# Antibody mutants against ribosomal protein bS6

The target is small ribosomal subunit protein bS6, from Bacteria candidate phyla.

Target sequence (residues cited without a prefix): MKYEIMAIYKNDLGEEGAANLSKKMQEIITSLGAKVVETNFWGRRKFAYEINHSTEGFYDVISIECESSIVAKLRVKLNLLSGLVRYLITAQK

Starting antibody Fv (heavy chain H: and light chain L:, each numbered sequentially): VH: EVQLVESGGGLVQPGGSLRLSCAASGFTFDDYIMHWVRQAPGKGLEWVAYISTYRGSTDYADSVKGRFTISADTSKNTAYLQMNSLRAEDTAVYYCSRTPLEAAFGEGFDYWGQGTLVTVSS VL: DIQMTQSPSSLSASVGDRVTITCRASQAIIRYLAWYQQKPGKAPKLLIYAIDNLESGVPSRFSGSGSGTDFTLTISSLQPEDFATYYCQSLFEGNTFGQGTKVEIK

Co-folded model of the target and the binder:
């Protein structure tokens, strides 16, 4: 089943730090038995309004394929990930 | 019950000033981003400004930058829009609205006041 | 800034019709798309947020879809109370509304 992860990384990580966190995201995903199908690292973007005390952050969009049971395990790991401000996992059709 | 009540609109001459208020009730004011959105007669919606009630960060539409100042008084649960150097094109109904402070993924503006009319005319 | 273009600017339809309103962003906006309804003399009301999430209290005949730059609001069976103007909004990198689509009931 296909899912999309939309992630926002802390602005103070900088471009290289955010890129490294993106790699760590992918490592977490694959360690749980999910397949990374596609990544789209958008880089630093201005927010429409303040999010987590910042007006900018790094956007990353990761397409994955996995069993639905893996999504709950992924949420547990992502909730503990330092530098990840917010994330949203949506099922794709 | 969530309520947002705008006040302070009226008739003002070009170059004049006006201060709008948005009184909030029925929710924890400090948990929200407050917005001003305006609508010229017969026209669409135009976002004007936001303020984060937690840290006081602000931003403005280019059309009002340097002339308008958004502020908030958390002890009164009220947001304000100070409008200076008013022009005819600022004539509009001004709405206040809100977004949760922790919103990050397009949660939108979930409550709006009924608006207050500002008319800038000689 | 991102520009939001709605189509059509107005339409007339009968009760029971399926109505489709489109919104095009000048660049990709991920999922930062909301829809609002505004009745004459009233404030806008949030219908749909993040492309396809129905706001609480909004009838299930309303739905949203789309991705990238192209988004759609659908009313599956138009009701008399759906006479209104509809706005899309981008919340990506800023706050930009479309110009609106006026829906008139025959």
């Amino acid at each position: 089943m296909k899912y999309e992860i939309m992630a926002i990384y802390k602005n103070d990580l900088g471009e290289e730090g955010a890129a490294n966190l993106s790699k760590k995201m992918q490592e977490i995903i694959t360690s749980l038995g999910a397949k990374v199908v596609e990544t789209n690292f958008w880089g630093r973007r201005k927010f429409a309004y303040e999010i987590n005390h910042s007006t900018e952050g790094f956007y990353d969009v990761i397409s994955i394929e996995c069993e639905s049971s893996i999504v709950a395990k992924l949420r547990v790991k992502l909730n503990l990930l330092s530098g990840l401000v917010r994330y949203l996992i949506t099922a794709q059709k | 019950e969530v309520q947002l009540v705008e006040s302070g609109g009226g008739l003002v001459q070009p170059g004049g000033s006006l201060r709008l208020s948005c009184a909030a009730s029925g929710f924890t004011f400090d948990d929200y981003i407050m917005h001003w959105v305006r609508q010229a007669p017969g026209k669409g919606l135009e976002w004007v400004a936001y303020i984060s009630t937690y840290r006081g960060s602000t931003d403005y539409a280019d059309s009002v930058k340097g002339r308008f100042t958004i502020s908030a008084d958390t002890s009164k649960n009220t947001a304000y829009l100070q409008m200076n150097s008013l022009r005819a094109e600022d004539t509009a109904v001004y709405y206040c609205s809100r977004t949760p402070l922790e919103a990050a993924f397009g949660e939108g503006f979930d409550y709006w006041g009924q608006g207050t009319l500002v008319t800038v005319s000689s | 800034d991102i520009q939001m273009t709605q189509s059509p600017s107005s339409l007339s339809a009968s009760v029971g019709d399926r109505v489709t309103i489109t919104c095009r962003a000048s660049q990709a906006i991920i999922r930062y798309l909301a829809w609002y309804q505004q009745k004459p003399g009233k404030a806008p009301k949030l219908l749909i947020y993040a492309i396809d999430n129905l706001e609480s209290g909004v009838p299930s005949r309303f739905s949203g879809s789309g991705s990238g730059t192209d988004f759609t609001l659908t009313i599956s069976s138009l009701q008399p109370e759906d006479f209104a103007t509809y706005y899309c909004q981008s919340l990506f990198e800023g706050n930009t509304f479309g110009q609106g689509t006026k829906v008139e009931i025959k």

All structures here are computed models, and the binding outcomes are predicted from them rather than measured.

## CDR-H3 and the light-chain loops

What does H:F105A, in CDR-H3, do to the starting design?

Prediction: The modelled interaction gets much weaker. The phenylalanine lies against target strand residues M6, I8, R86, Y87 and L88, and with alanine the antibody cannot be placed reliably. A methyl group is probably too small to cover this largely hydrophobic patch. The starting design remains the parent sequence, the best so far and the basis for the next mutant.

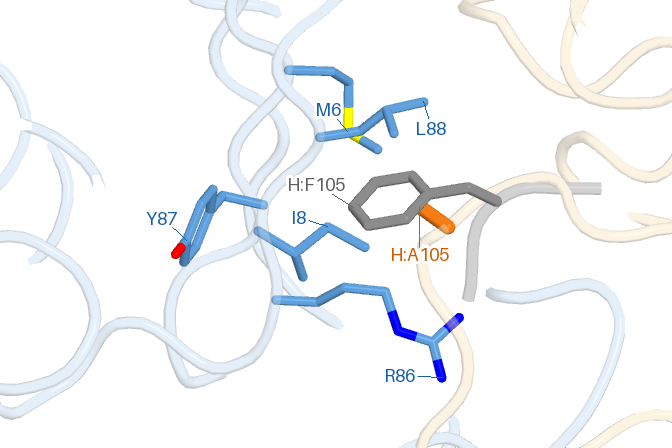
H:F105A beside target M6, I8, R86, Y87 and L88, with the old side chain gray, the new one orange and target residues blue. Here and below, any dashes link polar atoms that lie close in one sampled model; only those that persist from model to model count as bonds in the text.

How does L:Y32Q/L:L91R, in CDR-L1 and CDR-L3, compare with the parent sequence?

Prediction: It underperforms in silico and is dropped. L:Q32 keeps the hydrogen bond to target Y59 but loses the ring's packing against M6 and Y59. L:R91 hydrogen-bonds to Y49, which the leucine only grazed, while heavy-chain contacts with A48, Y49 and I51 disappear. Lost nonpolar contact may outweigh the new bond.

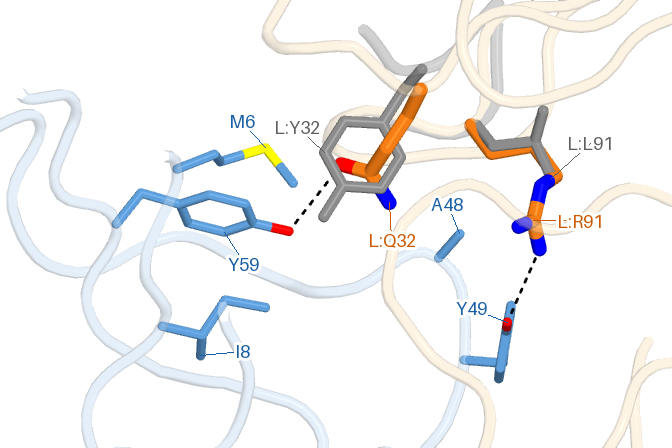
L:Y32Q/L:L91R with target M6, I8, A48, Y49 and Y59.

What follows from H:S52N in CDR-H2 together with L:I30L in CDR-L1?

Prediction: Modelled binding is essentially unchanged, so the parent sequence stays. H:N52 loses the serine's hydrogen bond to target E50, but H:R55 gains a salt bridge there. L:L30 holds M6, W42 and Y59 and lets go of V61. Gains and losses appear to cancel.

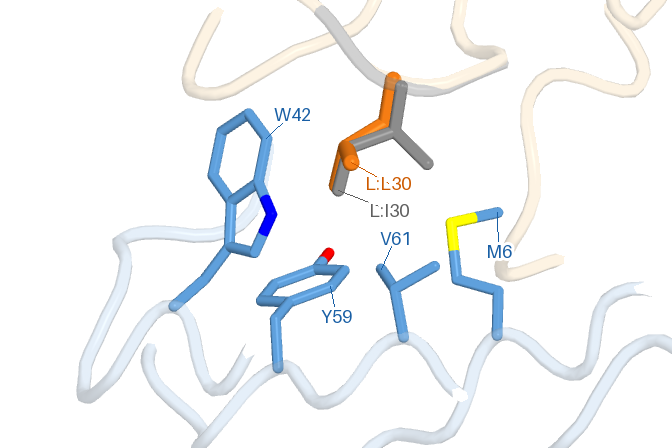
L:I30L with target M6, W42, Y59 and V61.

## CDR-H2 and the other binding loops

What happens with H:S52D alone?

Prediction: This mutant is expected to be a far weaker binder, with no dependable docking position, and is discarded. The serine hydrogen-bonds to target E50. Since neutral asparagine was tolerated in the previous pair, repulsion between aspartate and that glutamate is the likely cause.

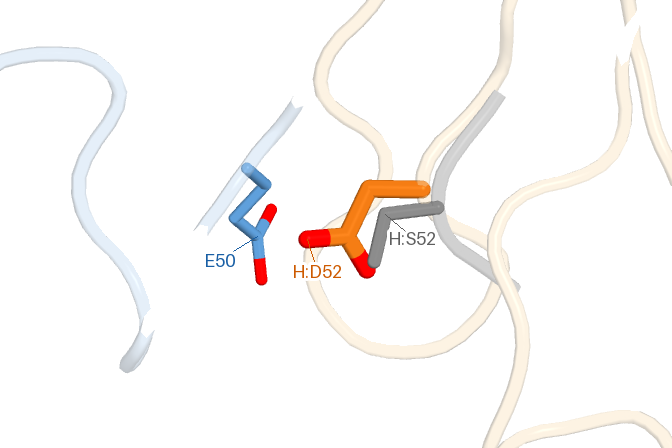
H:S52D, overlaid on the parent's pose, beside target E50.

How does H:Y54L/H:F105I, in CDR-H2 and CDR-H3, fare?

Prediction: The modelled interface deteriorates, and neither mutation is kept. H:L54 loses the tyrosine's contact with target H53. H:I105 reaches the same patch as phenylalanine, but neighbouring H:A104 comes away from I51 and R86. Either the missing ring at H:54 or the branched shape at H:105 could be responsible.

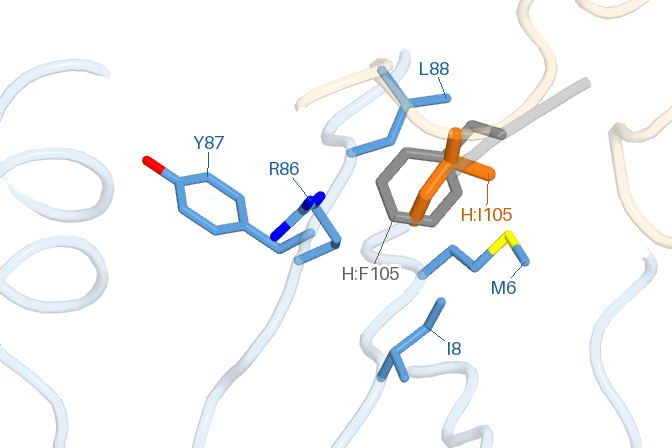
H:F105I with target M6, I8, R86, Y87 and L88.

What is the effect of L:R31Y/L:E93D, in CDR-L1 and CDR-L3?

Prediction: The pair is predicted to impair binding severely and is set aside. In the parent sequence, L:R31 rests against target T90 and L:E93 forms a salt bridge with R45. The mutant has no trustworthy pose. A rigid ring may fit poorly near T90, or the shorter acid may sit badly against R45, but the two cannot be separated.

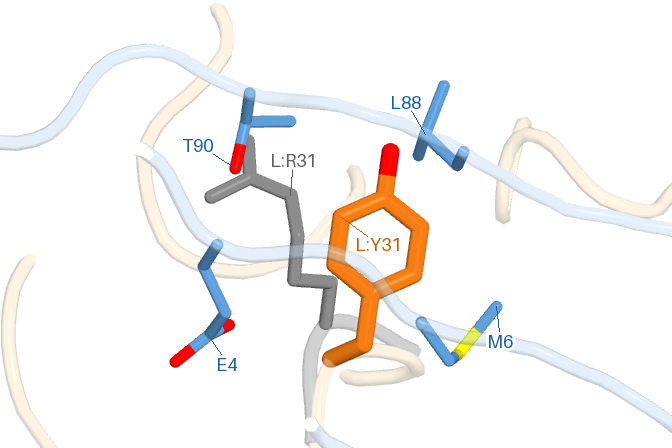
L:R31Y with target E4, M6, L88 and T90.

## The target's Y49 loop and neighbouring strands

What does H:I33R, in CDR-H1, change?

Prediction: It outperforms the parent sequence in silico and takes its place. Arginine lies against target Y49, as isoleucine did. L:N95 gains a hydrogen bond to Y49, while H:S52 loses its hold on E50. These shifts do not clearly explain the gain, though a long, positive side chain plausibly suits an aromatic ring next to an acid.

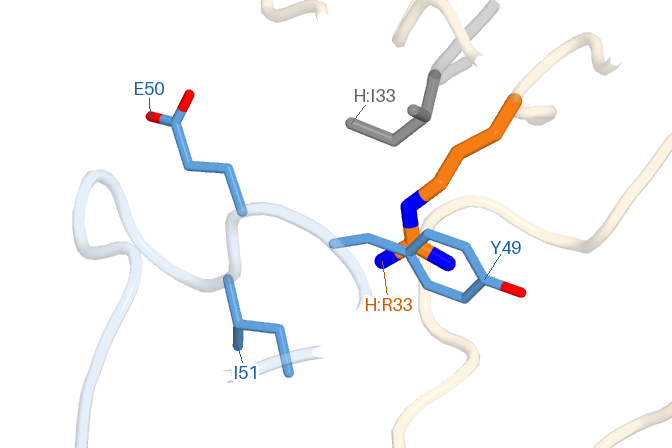
H:I33R with target Y49, E50 and I51.

How does the new parent sequence respond to H:Y50L in CDR-H2 with H:F105Y?

Prediction: The modelled interaction becomes far weaker, and both mutations are left behind. H:L50 still meets target Y49 but has no hydroxyl to bond with the E50 backbone. H:Y105 keeps R86 and L88 while losing M6, I8 and Y87, perhaps because its hydroxyl is hard to bury there. Both losses could matter.

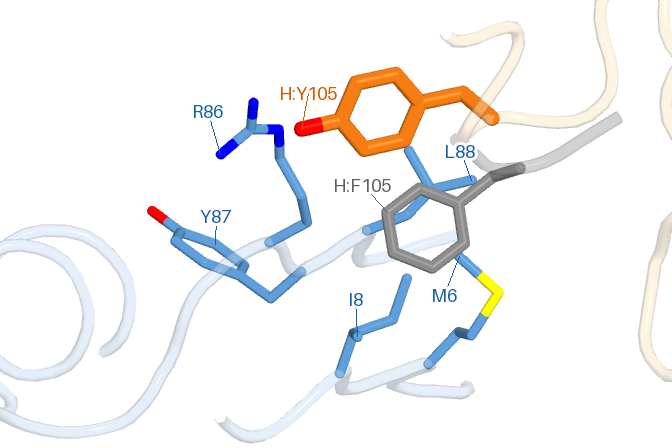
H:F105Y with target M6, I8, R86, Y87 and L88.

What about H:S57G, in CDR-H2, combined with H:F105L?

Prediction: A much weaker binder is expected, so the parent sequence stands. Glycine removes the serine's hydrogen bond to target E50. H:L105 retains only Y87 and L88, leaving M6, I8 and R86. Being hydrophobic may not be enough at H:105, although the glycine could also account for the decline.

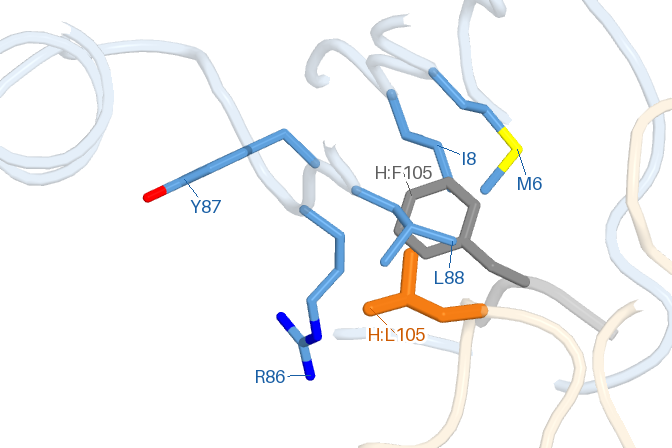
H:F105L with target M6, I8, R86, Y87 and L88.

What results from H:R55T, in CDR-H2, with L:I30L?

Prediction: The modelled interface improves, and this mutant becomes the parent sequence. H:R55 leaned on target H53, whereas the compact H:T55 touches and hydrogen-bonds to E50, as H:S57 loses its own bond there. H:R33 gains a bond to the E50 backbone. L:L30 keeps the isoleucine's contacts with M6, W42 and Y59, which suggests, without proving, that threonine contributes more.

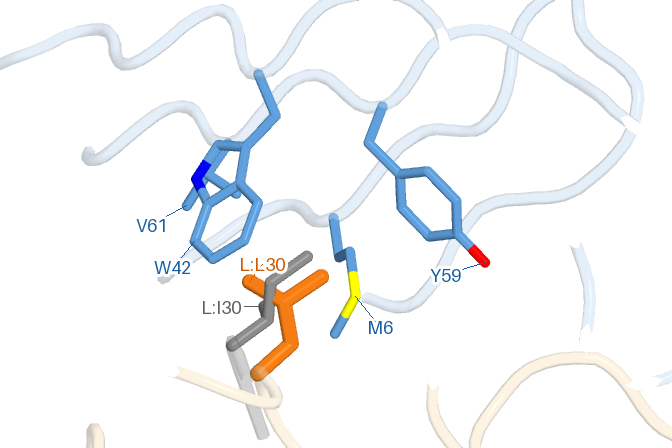
L:I30L with target M6, W42, Y59 and V61.

Where does H:Y54E/L:Y32L lead?

Prediction: It is expected to be a stronger binder, and both mutations are carried forward. H:Y54 has no lasting target contact in this parent sequence, while glutamate touches and hydrogen-bonds to H53. L:L32 gives up the hydrogen bond to Y59 but stays against its ring, so that bond seems dispensable. L:N95 also gains a bond to the A48 backbone.

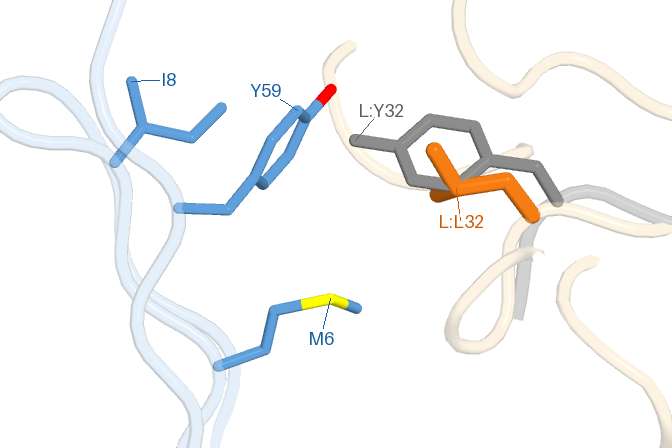
L:Y32L with target M6, I8 and Y59.

## The target's strand surface

How does H:F105M perform alongside L:N53K in CDR-L2?

Prediction: The pair is predicted to improve binding and forms the next parent sequence. Methionine preserves the contacts with target M6, I8, R86, Y87 and L88, perhaps because its flexible, unbranched chain moulds to the patch. L:K53 reaches L88, where asparagine made no consistent contact, and L:R31 gains a hydrogen bond to T90. Either mutation could supply the benefit.

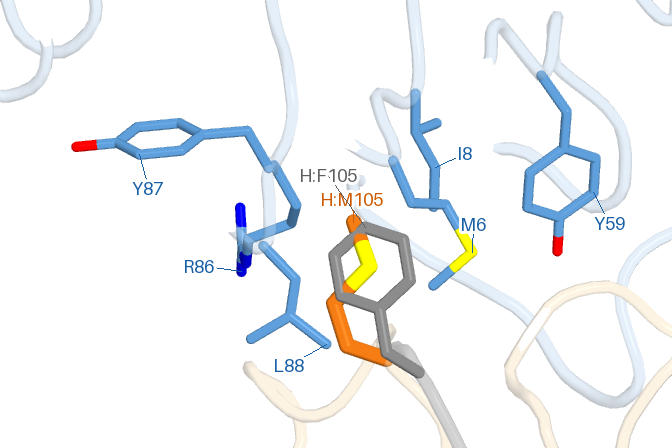
H:F105M with target M6, I8, Y59, R86, Y87 and L88.

What does L:E93Q do on its own?

Prediction: The modelled interaction holds about level, and the mutation is not adopted. Glutamine loses the salt bridge to target R45 but still lies alongside it. The charge therefore seems to add little, as is common for exposed salt bridges.

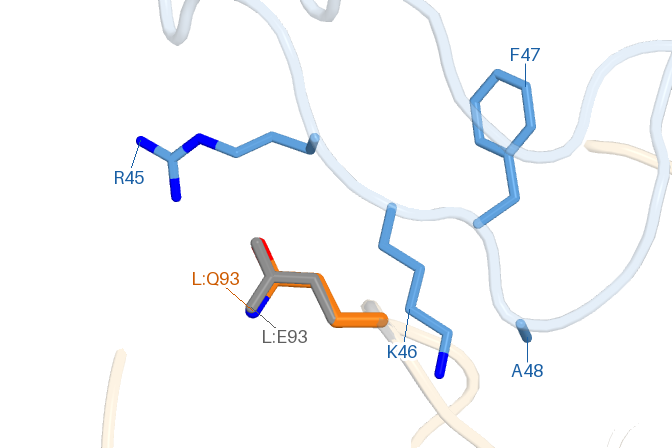
L:E93Q with target R45, K46, F47 and A48.

How does L:A28G/L:L91V, in CDR-L1 and CDR-L3, turn out?

Prediction: This mutant underperforms in silico, leaving the parent sequence in place. Glycine lacks the methyl group that rested on target W42. Valine falls short of Y49, which L:L91 touches in this parent sequence, and only brushes A48. Both shorter residues probably leave aromatic surface uncovered.

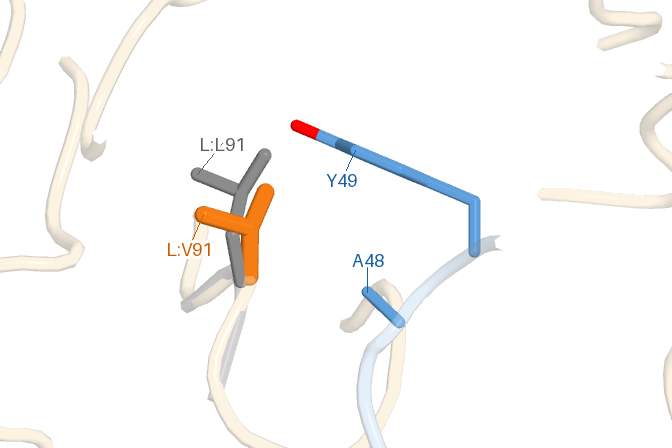
L:L91V with target A48 and Y49.

What comes of H:L101E, in CDR-H3, with L:L32H?

Prediction: The modelled interface deteriorates sharply, and the pair is rejected. H:101 hardly reaches target R86 as either residue, so the acid gains no salt bridge. L:H32 meets M6 instead of Y59, and the hydrogen bond from L:R31 to T90 is lost. Polar replacements may suit one or both sites poorly.

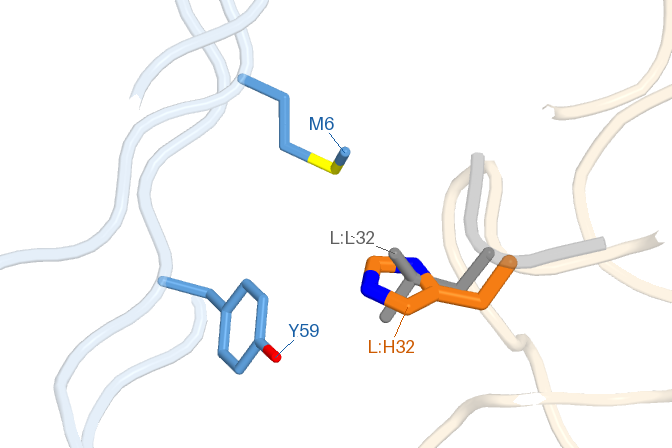
L:L32H with target M6 and Y59.

## The target's loop from R45 to H53

What happens when H:R33I restores the starting residue?

Prediction: The modelled interaction gets weaker, so arginine stays. Isoleucine still contacts target Y49 but cannot hydrogen-bond to the E50 backbone, and H:E54 now sits close to the like-charged E50. Arginine may both supply a bond and offset negative charge here, consistent with its earlier gain.

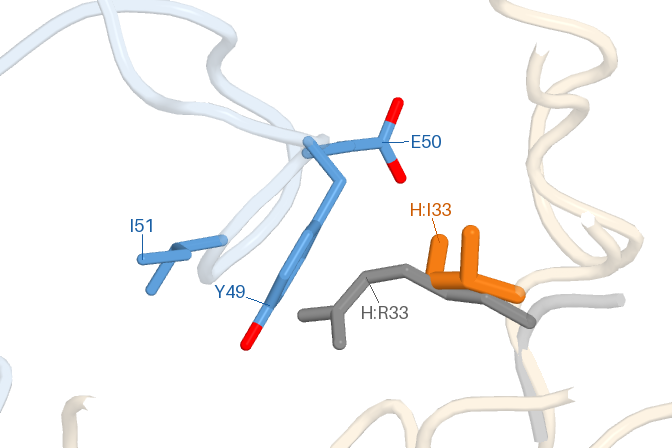
H:R33I with target Y49, E50 and I51.

What is the outcome of L:F92Y, in CDR-L3?

Prediction: Little difference in binding is expected, and phenylalanine is retained. Both rings lie against target W42 and R45. Tyrosine adds a hydrogen bond to R45 but loses Y59, and L:E93 packs less against R45, apparently an even trade.

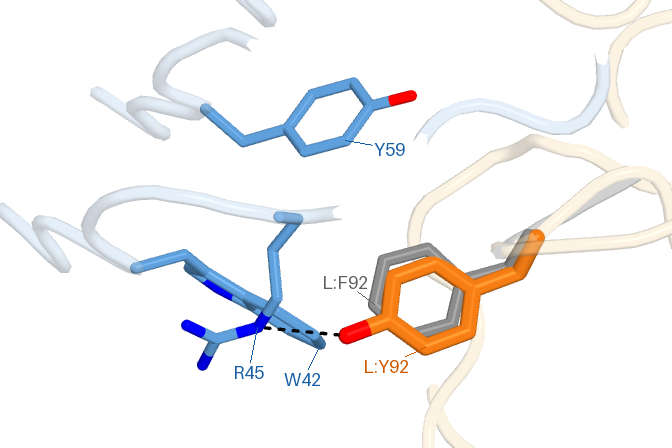
L:F92Y with target W42, R45 and Y59.

How does H:Y50T/L:L32N compare?

Prediction: It underperforms by a wide margin in silico, has no reliable binding position and is not kept. Threonine is probably too short to replace the tyrosine's packing against target Y49 and E50 and its bond to the E50 backbone. Asparagine puts a polar group where leucine met Y59. Either could undo the fit.

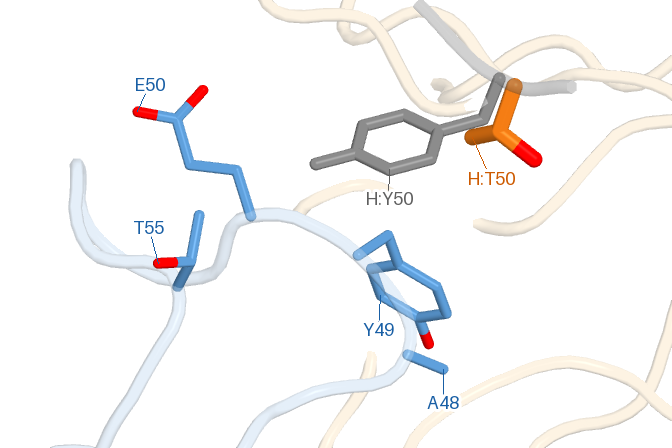
H:Y50T with target A48, Y49, E50 and T55.

## What this target wants from a binder

The best design overall carries H:I33R/H:Y54E/H:R55T/H:F105M and L:I30L/L:Y32L/L:N53K. It is expected to be a far stronger binder than the starting design, and its interface is modelled with confidence.

Its sequence: VH: EVQLVESGGGLVQPGGSLRLSCAASGFTFDDYRMHWVRQAPGKGLEWVAYISTETGSTDYADSVKGRFTISADTSKNTAYLQMNSLRAEDTAVYYCSRTPLEAAMGEGFDYWGQGTLVTVSS VL: DIQMTQSPSSLSASVGDRVTITCRASQAILRLLAWYQQKPGKAPKLLIYAIDKLESGVPSRFSGSGSGTDFTLTISSLQPEDFATYYCQSLFEGNTFGQGTKVEIK

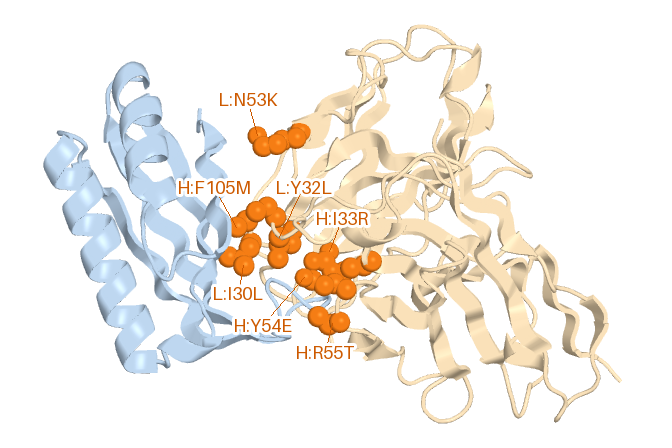
The whole final complex, with the target pale blue, the binder pale orange and side chains that differ from the start as orange spheres.

On the target's strands, the predictions favor broad nonpolar coverage. H:105 needs to span M6, I8, R86, Y87 and L88, as methionine and phenylalanine do. Leucine or isoleucine at L:30 and an aromatic ring at L:92 cover W42, while leucine at L:32 meets Y59. L:R31 and L:K53 extend the contact to T90 and L88.

Along the target's loop, the predictions favor packing against Y49 combined with hydrogen bonds to E50 and H53. Arginine at H:33 has the clearest support, having been tested alone in both directions. H:Y50, H:T55, H:E54 and L:L91 also serve this loop, although their evidence comes from paired mutations. The charge at L:93 appears optional.

The clearest things to avoid are alanine at H:105 and aspartate at H:52, beside target E50. With less certainty, since each came with a second mutation, the predictions also disfavor isoleucine, leucine or tyrosine at H:105, glutamine, histidine or asparagine at L:32, and smaller side chains in place of H:Y50.